The target is an integron gene cassette protein: MNEEQARRVVGDINAYLQQKLWFDFEVMEYQGDTLTIMGSLDISAPHDVEIRFKGVFFVSLPLEWKTDTATPPLRLMAGEEAVGLNQRFKVEQGHHIFRFTPEYYPEDFGCLVCAQAVSFEVMTPVS

The starting binder is a nanobody, numbered sequentially along its chain: DVQLQASGGGSVQAGGSLRLSCVASQNLSDDWILGWYRQVPGSQRERVALIRGDLTQYAGSVEGRFTISRDNAKNSIYLQMNNLKPEDSAVYYCRAFNGPEYWGQGTQVTVSS

The predicted pose of the binder on its target:
């Protein structure tokens, strides 16, 4: 996916997430080249959303974190910071750097996923 | 700059009720995220209940027992706590957020078995 497409999907993810006042996130699985992050409103209930990163090259994040949705929970990194990380880790063309914003962590703490594509799926309630 | 004053804490027996109040120094519009957090010594502050406009959200451990509300005329938010349990014992903090965040000084809630 190109940068414009990635930005649009990140916007759609944030529009969904910001319909609530917080989400708790957890790494659900990494299988093949796909990292799945699950988001939950209540840790004792089935999760509400899956965020999937395909073509994963680099990951630097905790296994679980909490997010207040007053600001966008997910960002597409751009500019010199993204260029610097791409150069340092020899990231190939066609990858994007995504950043989650965890509560209670230092602002310089990286919650980074470098991947070719991102998508999400809102879970159907289990009856 | 917003100042928050929390009150309403105290000691109660398990199964009892308390109502916390938090008064803001100025009117807070409906787009602010307001709410209550709690902290036990040695632990991180945890979210209890948040409100923005008419939207409310509760931690699973308090859902059905606690109710957050606001009164714009009094610049106040409230936490009605029913069927209190010993694990609800904590210092309760109110928070107001609209980019910058502001915290109340806290009010102690103690629930005895």
């Amino acid at each position: 996916m190109n940068e414009e497409q990635a930005r649009r999907v990140v916007g759609d993810i944030n529009a969904y997430l910001q319909q609530k006042l917080w989400f708790d996130f957890e790494v659900m699985e990494y299988q093949g080249d796909t990292l799945t992050i699950m988001g939950s409103l209540d840790i004792s209930a089935p999760h509400d959303v899956e965020i999937r990163f395909k073509g994963v090259f680099f990951v630097s994040l905790p296994l679980e974190w909490k997010t207040d949705t007053a600001t966008p929970p997910l960002r597409l990194m751009a500019g010199e910071e993204a260029v610097g990380l791409n150069q340092r880790f020899k990231v190939e063309q066609g990858h994007h750097i995504f950043r989650f914003t965890p509560e209670y962590y230092p602002e310089d703490f990286g919650c980074l996923v470098c991947a070719q594509a991102v998508s999400f799926e809102v879970m159907t309630p289990v009856s | 700059d917003v100042q928050l004053q929390a009150s309403g804490g105290g000691s109660v027996q398990a199964g009892g009720s308390l109502r916390l109040s938090c008064v803001a120094s100025q009117n807070l519009s409906d787009d602010w995220i307001l709410g209550w957090y709690r902290q036990v010594p040695g632990s991180q502050r945890e979210r209890v209940a948040l409100i923005r406009g008419d939207l409310t959200q509760y931690a699973g451990s308090v859902e059905g027992r606690f109710t957050i509300s606001r009164d714009n005329a009094k610049n106040s938010i409230y936490l009605q706590m029913n069927n209190l349990k010993p694990e609800d014992s904590a210092v309760y903090y109110c928070r107001a957020f609209n980019g910058p965040e502001y915290w109340g000084q806290g009010t102690q809630v103690t629930v005895s078995s």

Every structure and binding outcome here is a prediction from computed interfaces, not a measurement.

The first trial makes the binder changes I33->Q + Q57->N + A59->W, and their predicted effect is to weaken binding. In the starting design, I33 in CDR1 rests against target A70. In CDR2, Q57 lies against target L21 and W22 and hydrogen-bonds to their backbone, while A59 grazes W22. The variant has no reliable pose to explain the loss, and the starting design remains the running best.

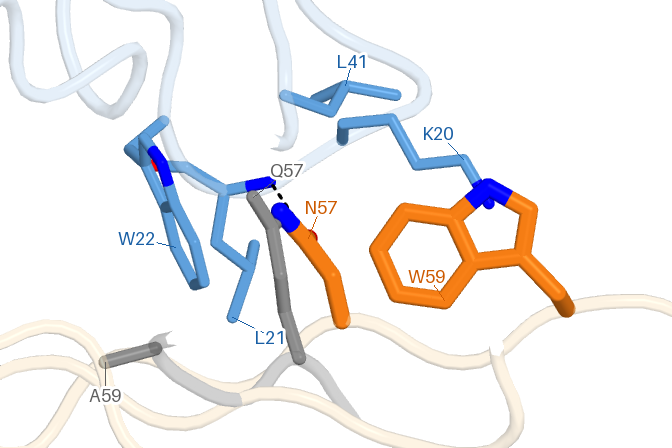
Binder changes Q57->N + A59->W near target L21 and W22, with old side chains gray, new ones orange and target residues blue. Throughout, dashed lines are the polar contacts of just the one model drawn; the description keeps to bonds found in a majority of the models.

Next the binder is altered by L50->G + Q57->E + R95->K, and its modelled grip loosens. Beforehand, L50 in CDR2 joins Q57 against target L21 and W22, and R95 in CDR3 forms a salt bridge with target D68. Glycine removes a hydrophobic side chain, but the variant's placement is uncertain and no single change can be blamed.

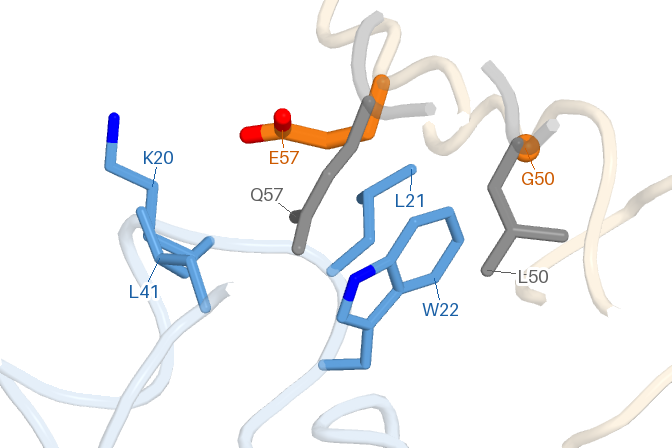
Binder changes Q57->E + L50->G beside target K20, L21 and W22.

With I33->F + F97->G + N98->K, the complex is expected to form more readily. Where I33 meets only target A70, the larger F33 ring reaches L21 and T69 as well. In CDR3, G97 gives up phenylalanine's contact with target A70, and K98 brushes A70 and T71 where asparagine had no lasting contact. Binder E101 also comes near target D68, a potentially repulsive pairing. The ring's wider reach may outweigh the costs, though this trial cannot separate the changes. All three carry forward.

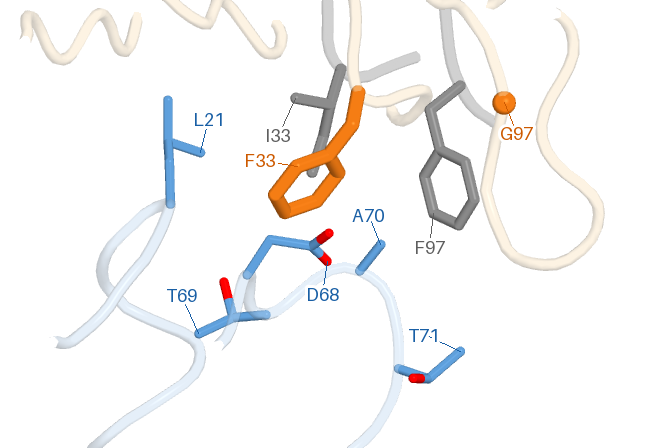
Binder changes I33->F + F97->G with target L21, T69, A70 and T71.

The effect of G99->R is improved predicted engagement relative to the running best. Glycine at this CDR3 position only skims target T71, whereas arginine forms a salt bridge with target D68, already the partner of binder R95. Binder K98 also settles against target A70. A long, positive side chain seems well suited to this acidic spot, and R99 joins the running best.

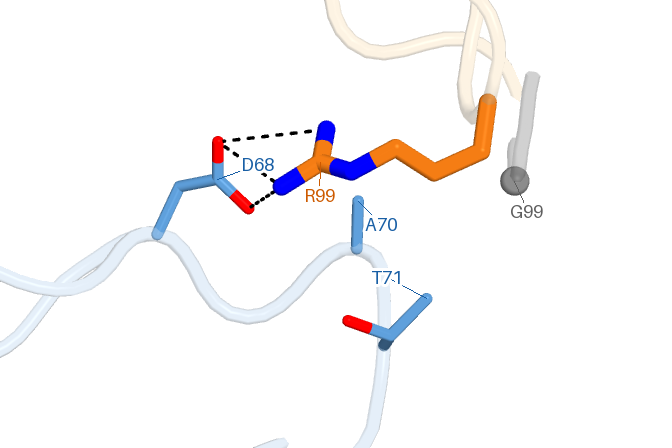
Binder change G99->R with target D68, A70 and T71.

What F33->H + L50->F + Y58->F does to predicted binding is weaken it greatly. H33 gains a hydrogen bond to target D68 but loses T69, F50 keeps target W22 but loses L21, and CDR2 position 58 still only grazes W22. The binder shifts, breaking R99's salt bridge and L55's contact with target K20. The new hydrogen bond apparently cannot repay those losses.

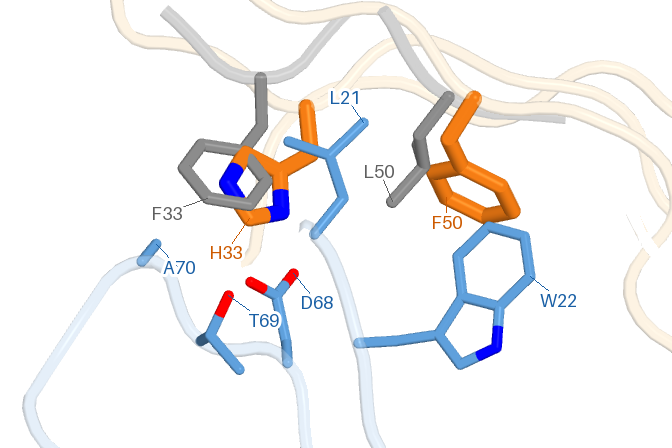
Binder changes F33->H + L50->F among target L21, W22, D68 and T69.

Altering the binder by Q57->Y alone loosens its computed grip sharply. No dependable pose emerges, but a bulky ring plausibly cannot reproduce the hydrogen bonds that glutamine's amide makes to the backbone of target L21 and W22.

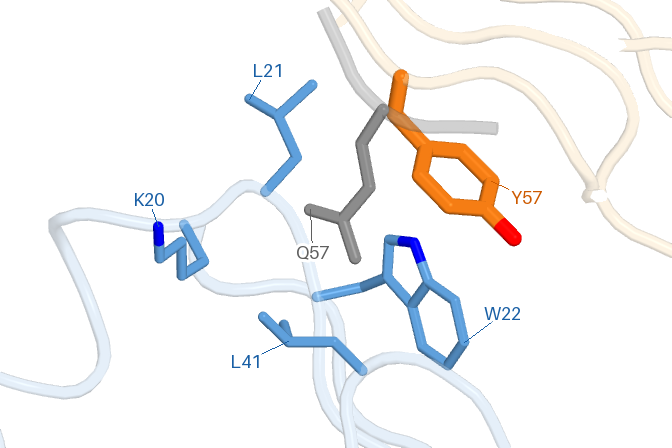
Binder change Q57->Y near target L21, W22 and L41.

If the binder undergoes L50->A + T56->V + Q57->Y, the complex is predicted to form far less readily. Alanine shortens a side chain that leans on target L21 and W22, while T56 in CDR2 has only a glancing contact with L21 to lose. The new contacts are uncertain, and since Q57->Y is already very costly alone, little can be said about its companions.

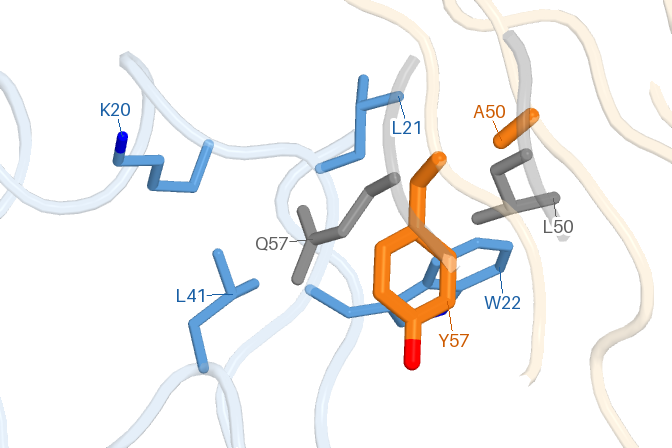
Binder changes Q57->Y + L50->A beside target L21 and W22.

For L50->Y, modelled engagement falls far below the running best. Tyrosine retains leucine's contacts with target L21 and W22 and extends to D68. Elsewhere, binder Y37 meets target Y104, while binder L55 leaves target K20. These contacts do not readily explain so large a drop, a reminder that touching more of the target need not help.

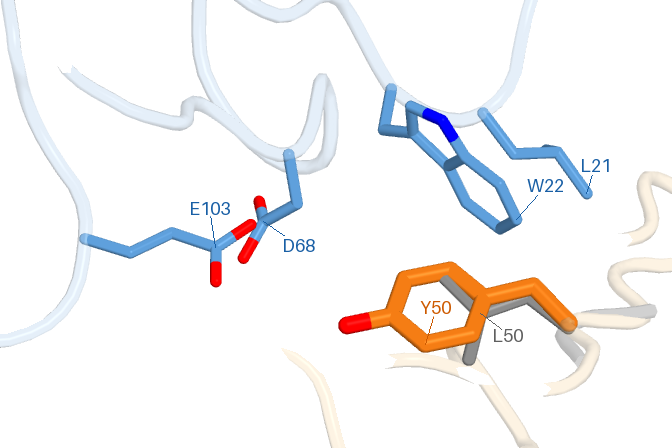
Binder change L50->Y with target L21, W22, D68 and E103.

Q57->E weakens predicted binding by a wide margin. Glutamate still lies against target L21 and W22, but the backbone hydrogen bonds vanish. Binder K98 also loses target A70, while binder Y37 and R45 pick up target Y104. Glutamate has nearly glutamine's shape but is charged and cannot donate a side-chain hydrogen bond, which suggests that the amide itself matters.

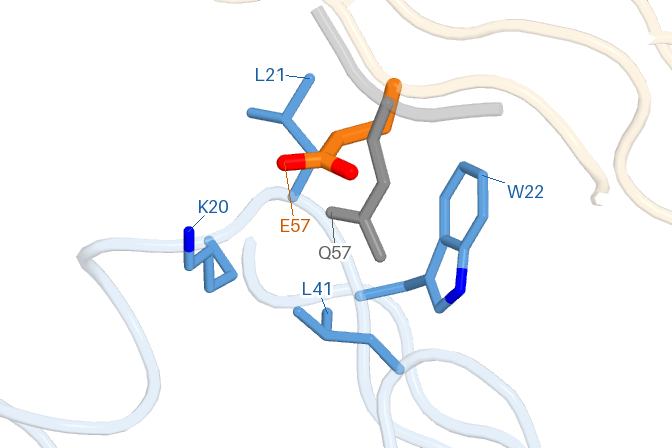
Binder change Q57->E near target K20, L21 and W22.

The binder next takes Q57->W + Y58->I + R95->Y, and its expected grip is much looser. This removes both the amide that bonds to the target backbone and a positive charge paired with target D68, whereas Y58 was only brushing target W22. Either polar loss could matter, but the variant cannot be placed with confidence.

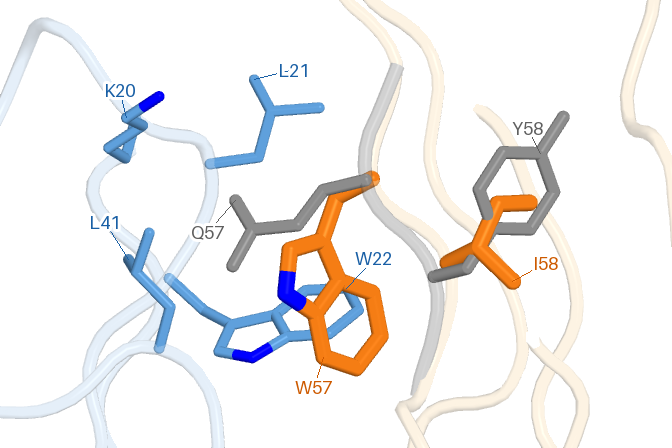
Binder changes Q57->W + Y58->I, laid onto the earlier design's pose, near target L21 and W22.

With Q57->S, the modelled complex forms much less readily. Serine still touches target L21 and W22 and hydrogen-bonds to the backbone of L21, but the bond to W22 is gone, as is binder K98's contact with target A70. Polarity alone seems insufficient here, and glutamine's length probably counts too.

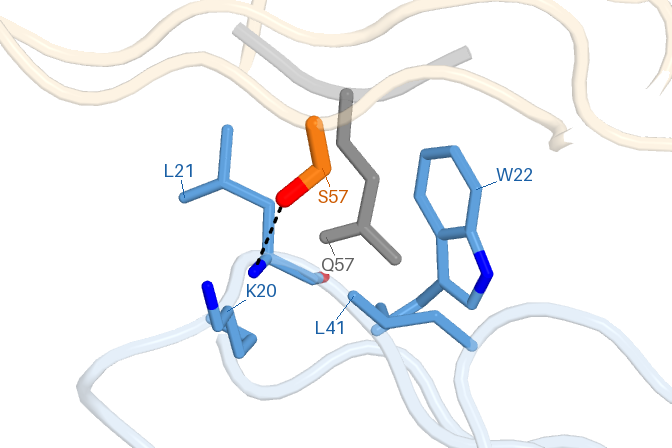
Binder change Q57->S beside target L21, W22 and L41.

F33->H on its own leaves predicted engagement greatly reduced against the running best. Phenylalanine spans target L21, T69 and A70, while the histidine variant finds no convincing pose. A smaller, more polar ring may be a poor match for this largely nonpolar patch.

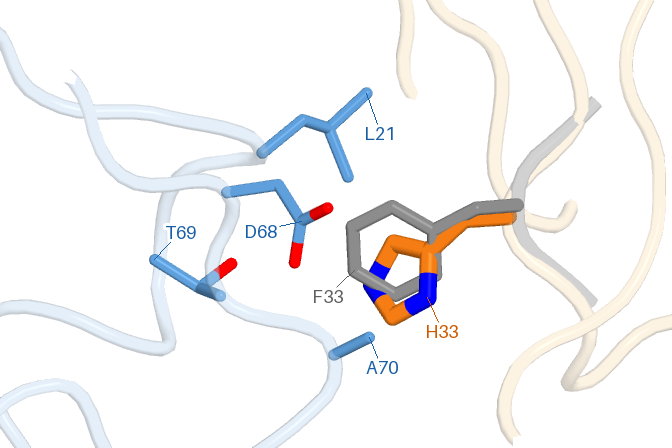
Binder change F33->H, laid onto the earlier design's pose, with target L21, T69 and A70.

What R52->K + G97->F + K98->R does to computed binding is weaken it severely. In CDR2, K52 keeps arginine's contact with target L21. F97 now presses against target D68 and A70, but R98 only skims A70. Binder R99 loses its salt bridge to D68, and framework residue R47 parts from target K66. The restored ring may crowd R99 away from its partner, although that change is not tested alone.

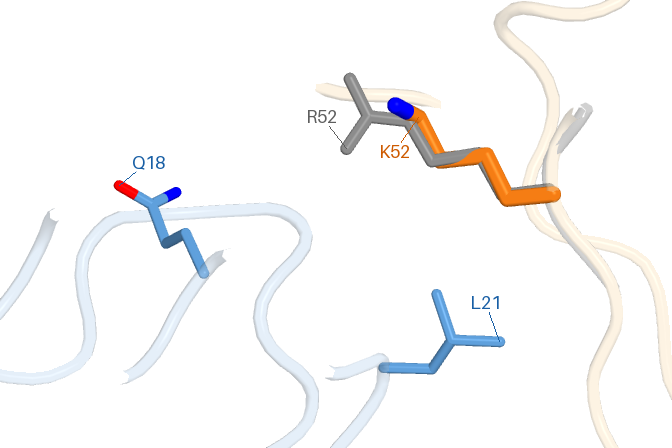
Binder change R52->K with target Q18 and L21.

The binder is altered by F33->L + K98->R + R99->K, and its predicted hold slackens greatly. Each change keeps the general chemical class, yet together they replace the ring spanning target L21, T69 and A70, the lysine against A70 and the arginine paired with D68. Without a trustworthy pose, the cause stays unresolved.

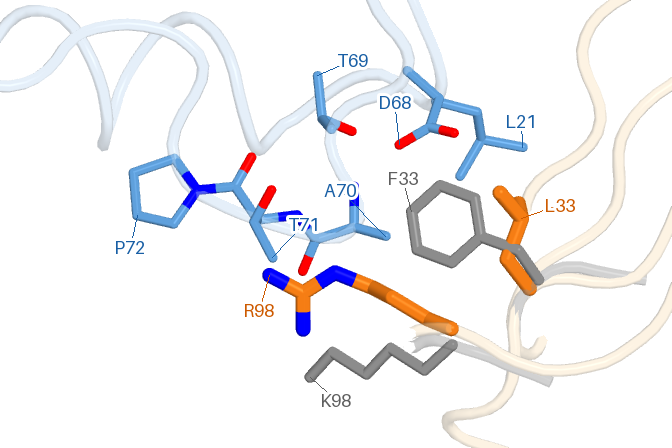
Binder changes F33->L + K98->R, laid onto the earlier design's pose, near target L21, T69, A70 and T71.

If the binder undergoes F33->I, the complex is expected to form far less readily. Back at its starting identity, position 33 touches only target A70, losing L21 and T69, and the pose shifts. This isolates one change from the third trial and supports the idea that phenylalanine's reach is valuable.

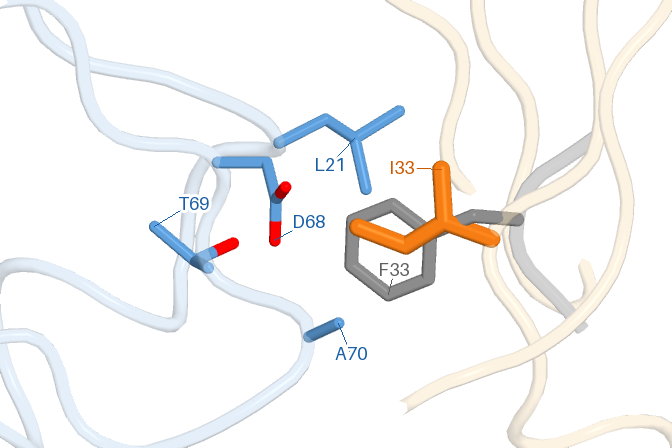
Binder change F33->I among target L21, D68, T69 and A70.

With L50->K, computed engagement is far lower than for the running best. Lysine still lies along target L21 and W22, but binder R52 loses L21. Binder R99 trades its salt bridge with target D68 for one with E107, and binder Y37 gains a hydrogen bond to target E103. A charge on this hydrophobic patch may unsettle the contacts around it.

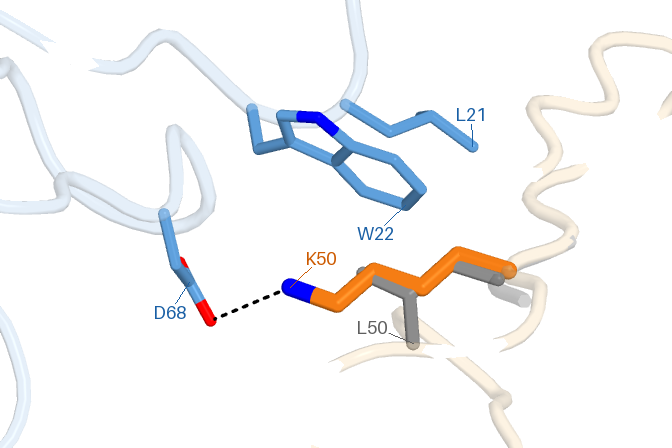
Binder change L50->K beside target L21, W22 and D68.

The predicted effect of L50->M + L55->F + Y58->L, all in CDR2, is to weaken binding greatly. M50 preserves the contacts with target L21 and W22, and position 58 stays at the edge of W22. The clearest difference is at position 55, where leucine nestles against target K20 and L21 but phenylalanine merely grazes L21. That makes L55->F a suspect, though an unproven one.

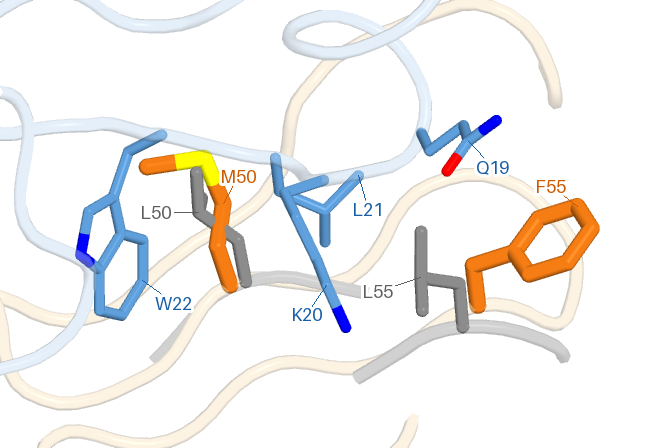
Binder changes L50->M + L55->F with target Q19, K20, L21 and W22.

The overall best is the design from the fourth trial, carrying I33->F + F97->G + N98->K + G99->R. It is predicted to bind far better than the start, with moderate confidence in its modelled interface.

Its sequence is: DVQLQASGGGSVQAGGSLRLSCVASQNLSDDWFLGWYRQVPGSQRERVALIRGDLTQYAGSVEGRFTISRDNAKNSIYLQMNNLKPEDSAVYYCRAGKRPEYWGQGTQVTVSS

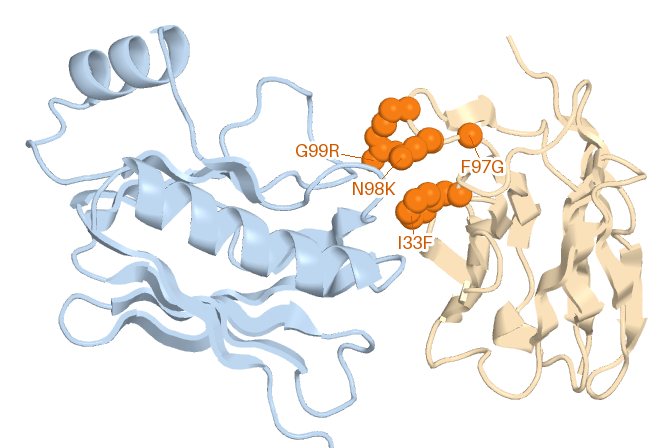
The whole final complex, with the target pale blue, the binder pale orange and side chains that differ from the start as orange spheres.

The predictions favor a binder that covers both the target's hydrophobic L21 and W22 and its stretch from D68 to A70. Phenylalanine at binder position 33 links the two areas. Glutamine at 57 supplies an amide that reaches the backbone of target L21 and W22, with binder L50, R52 and L55 gathered around L21. Arginines at 95 and 99 pair with target D68, and binder R47 rests on target W22 and K66 while forming salt bridges with D24 and E103. Binder G97 and K98 belong to the favored combination, though neither is tested alone.

The predictions disfavor trading the binder's F33 for a smaller or more polar residue, replacing Q57 with a shorter, acidic or aromatic one, and putting tyrosine or lysine in place of L50. Variants that pull R99 away from target D68 also fare poorly, even when they gain contacts elsewhere.